# Shaping a minibinder against a PemK/MazF family toxin

A tryptophan set in a loop marks an aromatic-rich site on the target, a type II toxin-antitoxin system PemK/MazF family toxin from Candidatus Saccharibacteria. All structures and binding outcomes here are computed rather than measured.

Target sequence: MEEANLSVEEKRFLEWMERKERIHNVGRLPAISEREVWWVAVGENVGVEINGKSGRLSRPVLVYKKLSKFGFLGIPLTTQEHTGSWYVSFEFQGKMSYAALAQIRVMSVSRLYGNAIGQISRADFKAICKGFDSLYHFDFPAPLE

Starting 68-residue minibinder: MTREVTASRFLEILARFREAAAGGDVELDVAAVPDDDDEDVMVVVIQPTKREPGEEQRGLYIFRVRRD

Each variant carries replacements in the binder and is compared with the reference, the best design so far, from which it is made.

## Along the target's aromatic loops

The first variant is p.Asp35Glu/p.Gln57Leu. Loop residue Asp35 has no steady partner, while Gln57 in strand 4 hydrogen-bonds to the backbone of target Asp139. Predicted affinity falls sharply. No reliable pose emerges, so although leucine's side chain cannot form that bond, the cause stays uncertain.

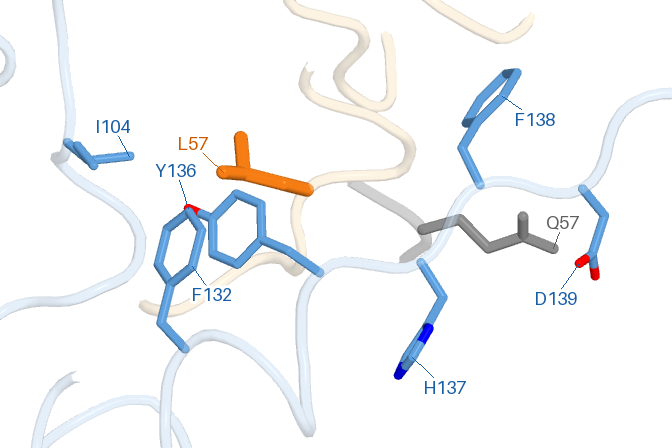
The p.Gln57Leu replacement laid onto the earlier pose, with the old side chain gray, the new one orange, and target residues including Phe138 and Asp139 blue. These views use one predicted model apiece and draw its polar contacts as dashes; a bond that most other predictions lack is treated as absent in the text.

In p.Gln47Asn/p.Arg58Phe, the original Gln47 in strand 3 hydrogen-bonds to target Ile104's backbone. Arg58 in strand 4 lies against target Trp86, Ala102 and Tyr136, bonding to the Ala102 and His137 backbones. The variant ranks far lower. Without a dependable pose, neither replacement can be singled out.

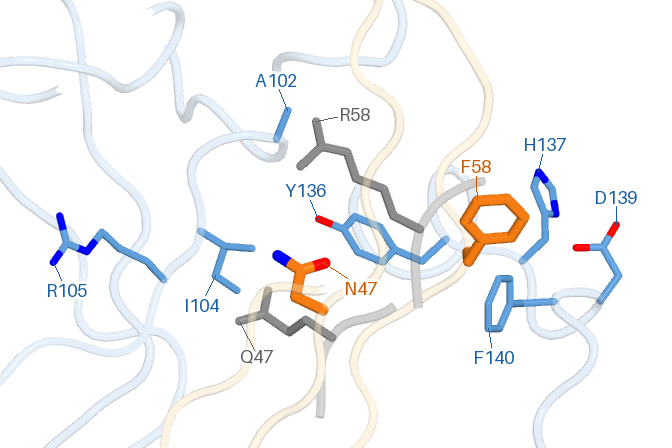
The p.Gln47Asn/p.Arg58Phe pair near target Ala102, Ile104 and Tyr136.

Next, p.Asp35Glu/p.Pro48Val alters the unengaged Asp35 and strand 3's Pro48, which rests on target Phe138. It strongly outperforms the reference in silico and takes its place. Val48 reaches target Phe138 and Phe140, Glu35 only grazes the target, and binder Asp37 gains a salt bridge to target Lys69. Valine plausibly suits both the strand and its aromatic neighbors, though its contribution is not isolated.

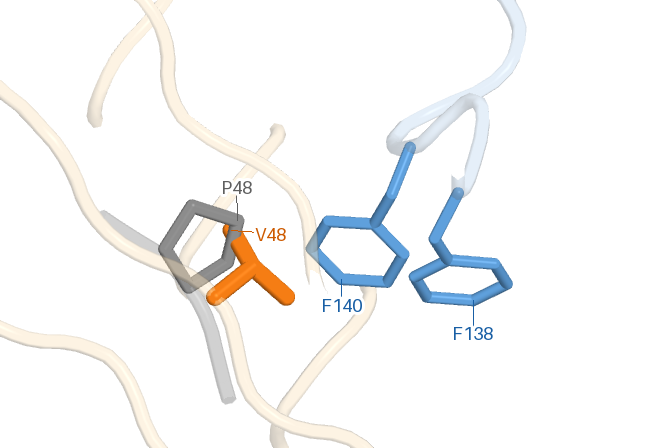
The p.Pro48Val replacement beside target Phe138 and Phe140.

The variant p.Arg16Asn/p.Arg58Ile changes helix residue Arg16, which touches target Pro143, and Arg58, now also bonded to target Tyr136 and Phe138. A steep fall in predicted affinity follows. Asn16 disengages, while Ile58 touches target Trp86 and Ala102 but forms no hydrogen bonds to the target. Isoleucine may be too short to span this patch.

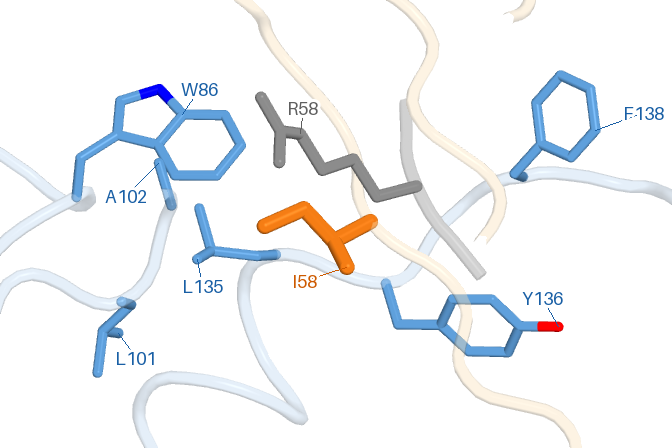
The p.Arg58Ile replacement among target Trp86, Ala102 and Tyr136.

## Across the target's strands and neighboring loops

In p.Val33Glu/p.Gln47Val, strand 2's Val33 starts against target Leu67 and Gly71, and Gln47 bonds to target Ile104. This pair ranks far lower, with no trustworthy pose. A charge against leucine and a missing hydrogen-bonding group are both plausible costs.

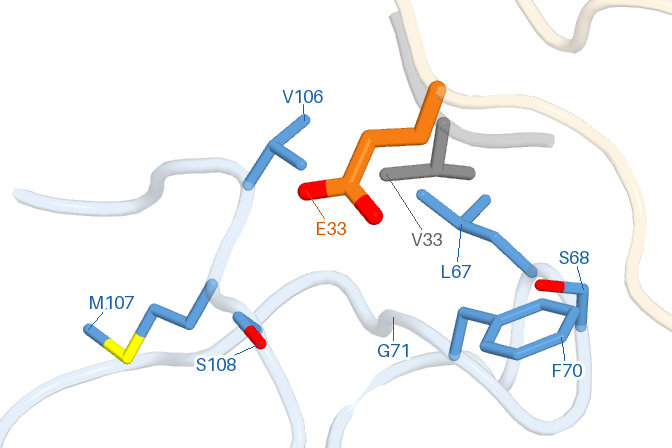
The p.Val33Glu replacement laid onto the earlier pose, near target Leu67 and Gly71.

With p.Ala20Phe/p.Val45Ile, two side chains grow: Ala20 in the helix touches target Phe140, and Val45 in strand 3 touches target Leu67 and Val106. The variant underperforms in silico. Both keep their partners and Phe20 adds target Phe138, but binder Val26 and Val48 lose Phe140, suggesting that the added bulk displaces neighbors.

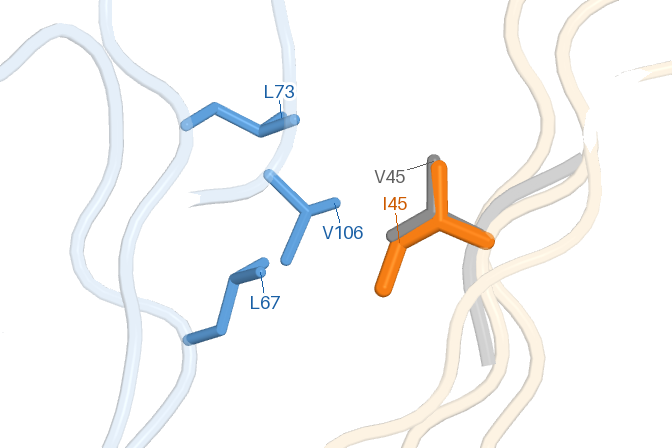
The p.Val45Ile replacement beside target Leu67, Leu73 and Val106.

The variant p.Thr2Ile/p.Gln47Asn/p.Pro53Gly shortens Gln47, the partner of target Ile104, and changes two loop residues: Thr2 brushes target Lys65, and Pro53 has no lasting contact. Predicted affinity rises, making this the reference. Ile2 settles against Lys65, Asn47 only skims target Ile104 and Tyr136, and binder Met42 gains target Met17. Added nonpolar contact may explain the gain, but no single replacement can claim it.

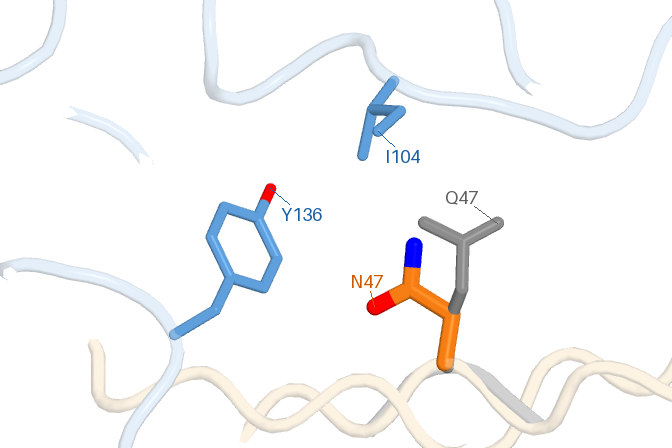
The p.Gln47Asn replacement near target Ile104 and Tyr136, with the old binder laid onto the new pose.

In p.Lys50Glu/p.Gln57Glu/p.Leu60Asp, strand 3's Lys50 and strand 4's Gln57 start against target Phe138. Leu60, also in strand 4, nestles among target Leu73, Ile104 and Phe132. The design underperforms greatly in silico and yields no reliable pose. Burying aspartate in that hydrophobic pocket is a likely penalty, though three acids arrive together.

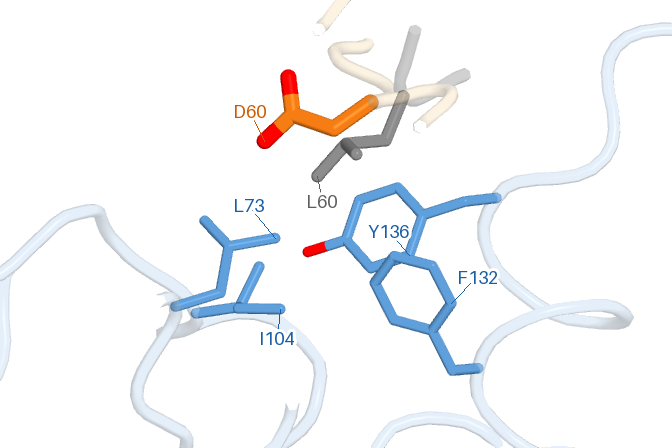
The p.Leu60Asp replacement among target Leu73, Ile104 and Phe132.

## The binder's helix and flanking contacts

Next comes p.Arg18His/p.Ile62Ser. Helix residue Arg18 forms a salt bridge with target Glu9, and strand 4's Ile62 leans on target Lys65 and Leu67. Predicted affinity falls steeply. Neither new residue holds a contact, probably because histidine is shorter and mostly neutral, and serine offers little nonpolar surface.

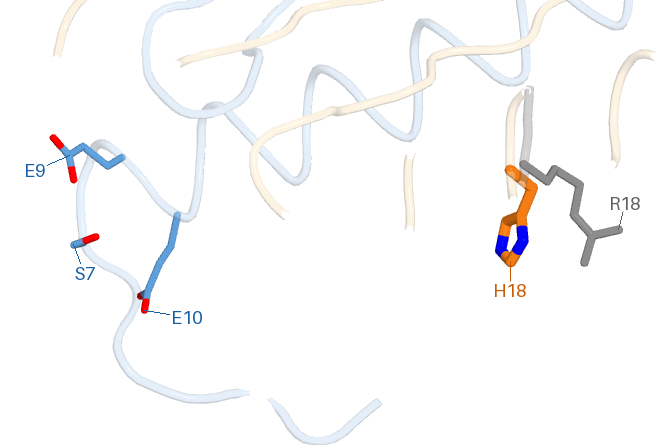
The p.Arg18His replacement near target Glu9 and Glu10.

The pair p.Arg3Asn/p.Ala21Val changes strand 1's Arg3, which lies along target Leu144, and helix residue Ala21, which grazes target Phe140. It ranks lower. Both positions lose contact, and binder Val26 leaves Phe140. Asparagine may lack the reach that lets arginine lie against a leucine.

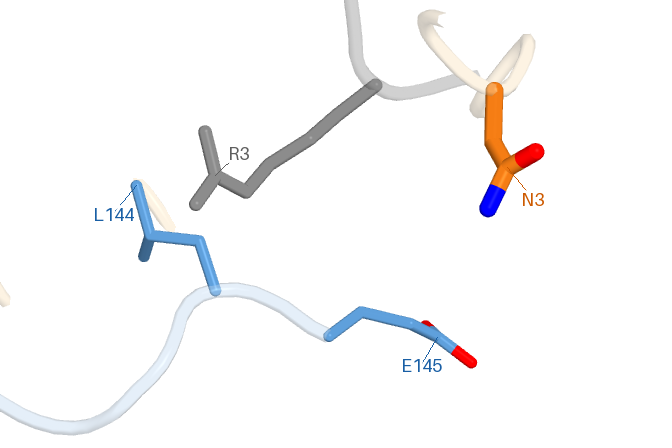
The p.Arg3Asn replacement beside target Leu144 and Glu145.

## The binder's sheet and its aromatic partners

In p.Val33Ile/p.Pro34Ser/p.Arg58Phe, Val33 starts on target Leu67 and Gly71, and Arg58 on the target's Trp86 patch. Pro34 in strand 2 touches target Ile23 and Phe70, and its backbone bonds to Ser68. The variant ranks far lower. Ile33 loses Gly71, Ser34 keeps only glancing contacts, and Phe58 meets target Trp86, Leu135 and Tyr136 without hydrogen bonds. Binder Asp36 also loses its bond to target Lys69, so proline may help organize this stretch.

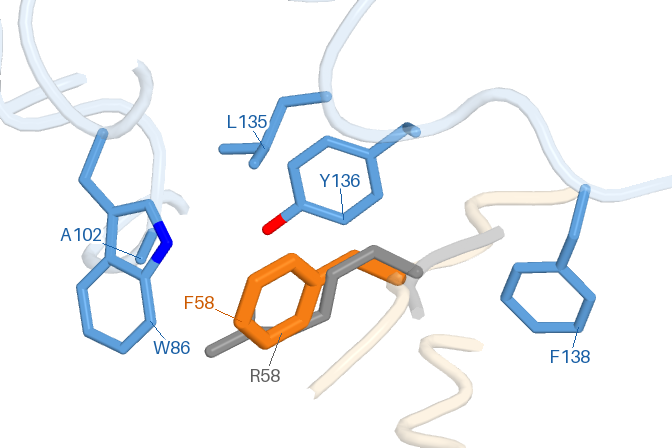
The p.Arg58Phe replacement among target Trp86, Leu135 and Tyr136.

Two side chains shrink in p.Val26Ala/p.Glu56Asp: strand 2's Val26 touches target Phe140, and strand 4's Glu56 brushes target Trp86. Predicted affinity falls. The partners stay the same, so the contacts do not explain the result.

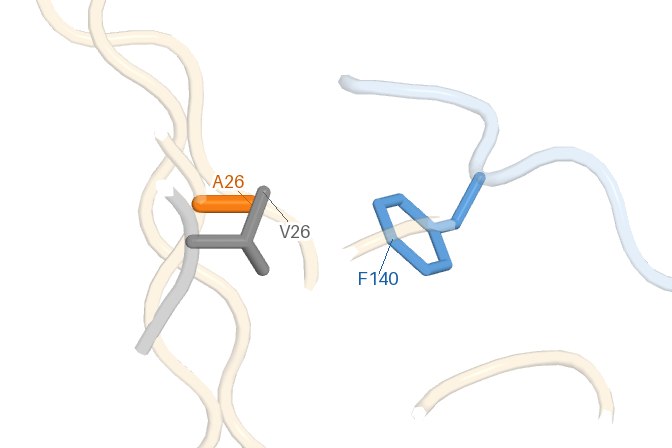
The p.Val26Ala replacement beside target Phe140.

The variant p.Ala20Asp/p.Lys50Arg/p.Leu60Tyr alters residues that meet the target's Phe140, Phe138 and Leu73 pocket, respectively. It underperforms by a wide margin in silico, with no dependable pose. Aspartate may fit poorly against an aromatic ring, and tyrosine may be too large or polar for the pocket.

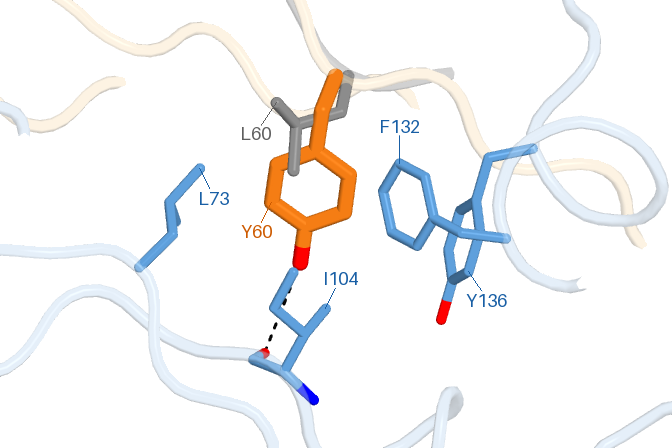
The p.Leu60Tyr replacement among target Leu73, Ile104 and Phe132.

In p.Gln57Leu/p.Arg58Phe, Gln57 starts against target Phe138, while Arg58 contacts target Trp86, Ala102 and Tyr136 and hydrogen-bonds to the latter two. The variant ranks higher and becomes the reference. Leu57 keeps Phe138. Phe58 gives up those two bonds but retains the packing, adds target Leu135 and preserves backbone pairing with target His137 and Phe138. Binder Asn47 now bonds to target Ile104. A ring seems to suit this patch when the backbone pairing survives. Both replacements also appear in far lower-ranking variants, so context evidently matters.

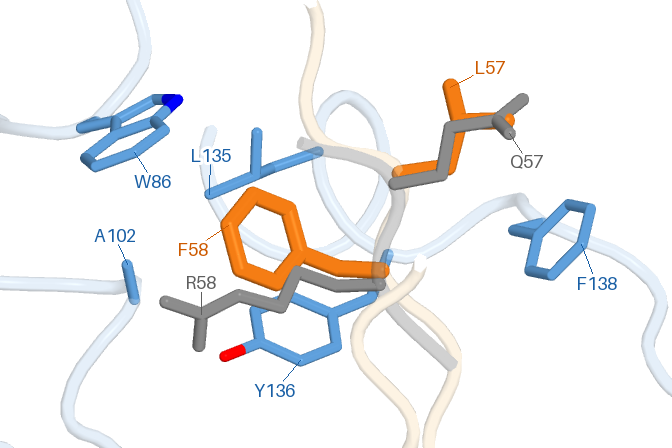
The p.Gln57Leu/p.Arg58Phe pair near target Trp86, Leu135, Tyr136 and Phe138.

With p.Arg3Ile/p.Pro34Asp/p.Asn47Gln, the affected contacts are Arg3 with target Leu144, Pro34 with target Ser68 and Phe70, and Asn47 with target Ile104. Predicted affinity falls sharply, and no reliable pose remains. Since glutamine at 47 is compatible with earlier references, lost packing at position 3 or 34 is the likelier cause.

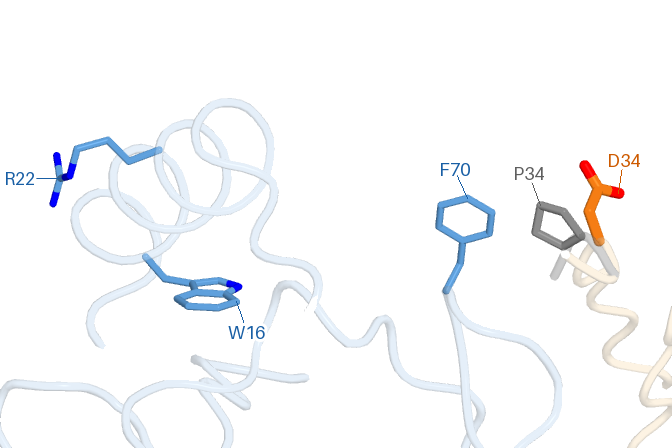
The p.Pro34Asp replacement near target Trp16, Arg22 and Phe70.

The pair p.Thr6Ser/p.Phe63Tyr changes residues in strands 1 and 4 that lack steady target contacts. It ranks about level with the reference, which stays. Ser6 remains unengaged and Tyr63 just reaches target Pro143, consistent with mild changes at the periphery. A new salt bridge from binder Arg9 to target Glu145 brings no evident net benefit.

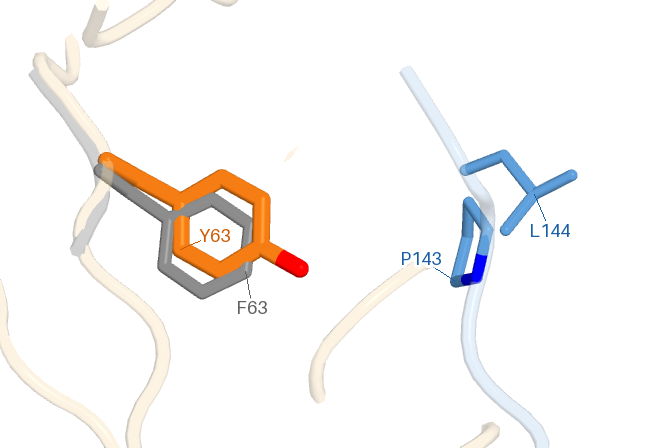
The p.Phe63Tyr replacement beside target Pro143 and Leu144.

## The whole interface

The best design carries p.Thr2Ile/p.Asp35Glu/p.Gln47Asn/p.Pro48Val/p.Pro53Gly/p.Gln57Leu/p.Arg58Phe. It ranks far higher than the start, and its interface is confidently predicted.

Final sequence: MIREVTASRFLEILARFREAAAGGDVELDVAAVPEDDDEDVMVVVINVTKREGGEELFGLYIFRVRRD

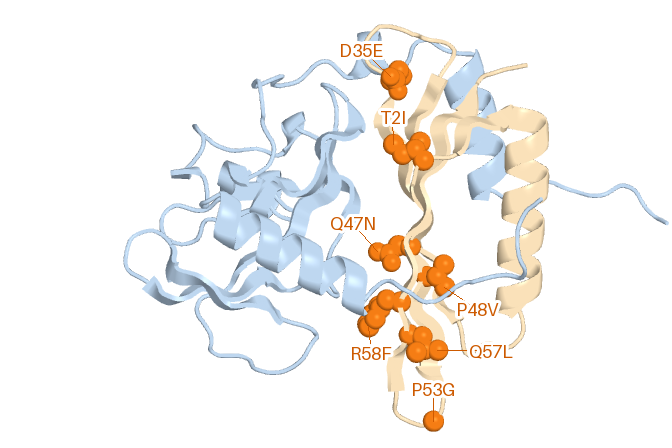
The final complex, with the target pale blue, the binder pale orange, and side chains that differ from the start as orange spheres.

The predictions favor a largely hydrophobic binder face aligned by backbone hydrogen bonds. In strand 4, Phe58 covers the target's Trp86 patch, Leu60 fills the Leu73 pocket, and Ile62 meets target Lys65, while positions 58 and 61 bond to the backbone of the target's C-terminal loop. Compact nonpolar residues at binder positions 20, 26 and 48 suit target Phe140, and Leu57 suits target Phe138. Valines at 33 and 45 and proline at 34 fit the target's strands and their adjoining loop.

Around this face, the favored binder keeps a long side chain at 3, an amide at 47, and salt bridges from Arg18 and Asp37 to target Glu9 and Lys69. The predictions disfavor variants with acids at 20, 33, 34 or 60, large rings at 20 or 60, or shortened side chains at 3, 18, 26 or 62. Because these replacements always arrive in combination, each preference is an inference that may depend on the surrounding sequence.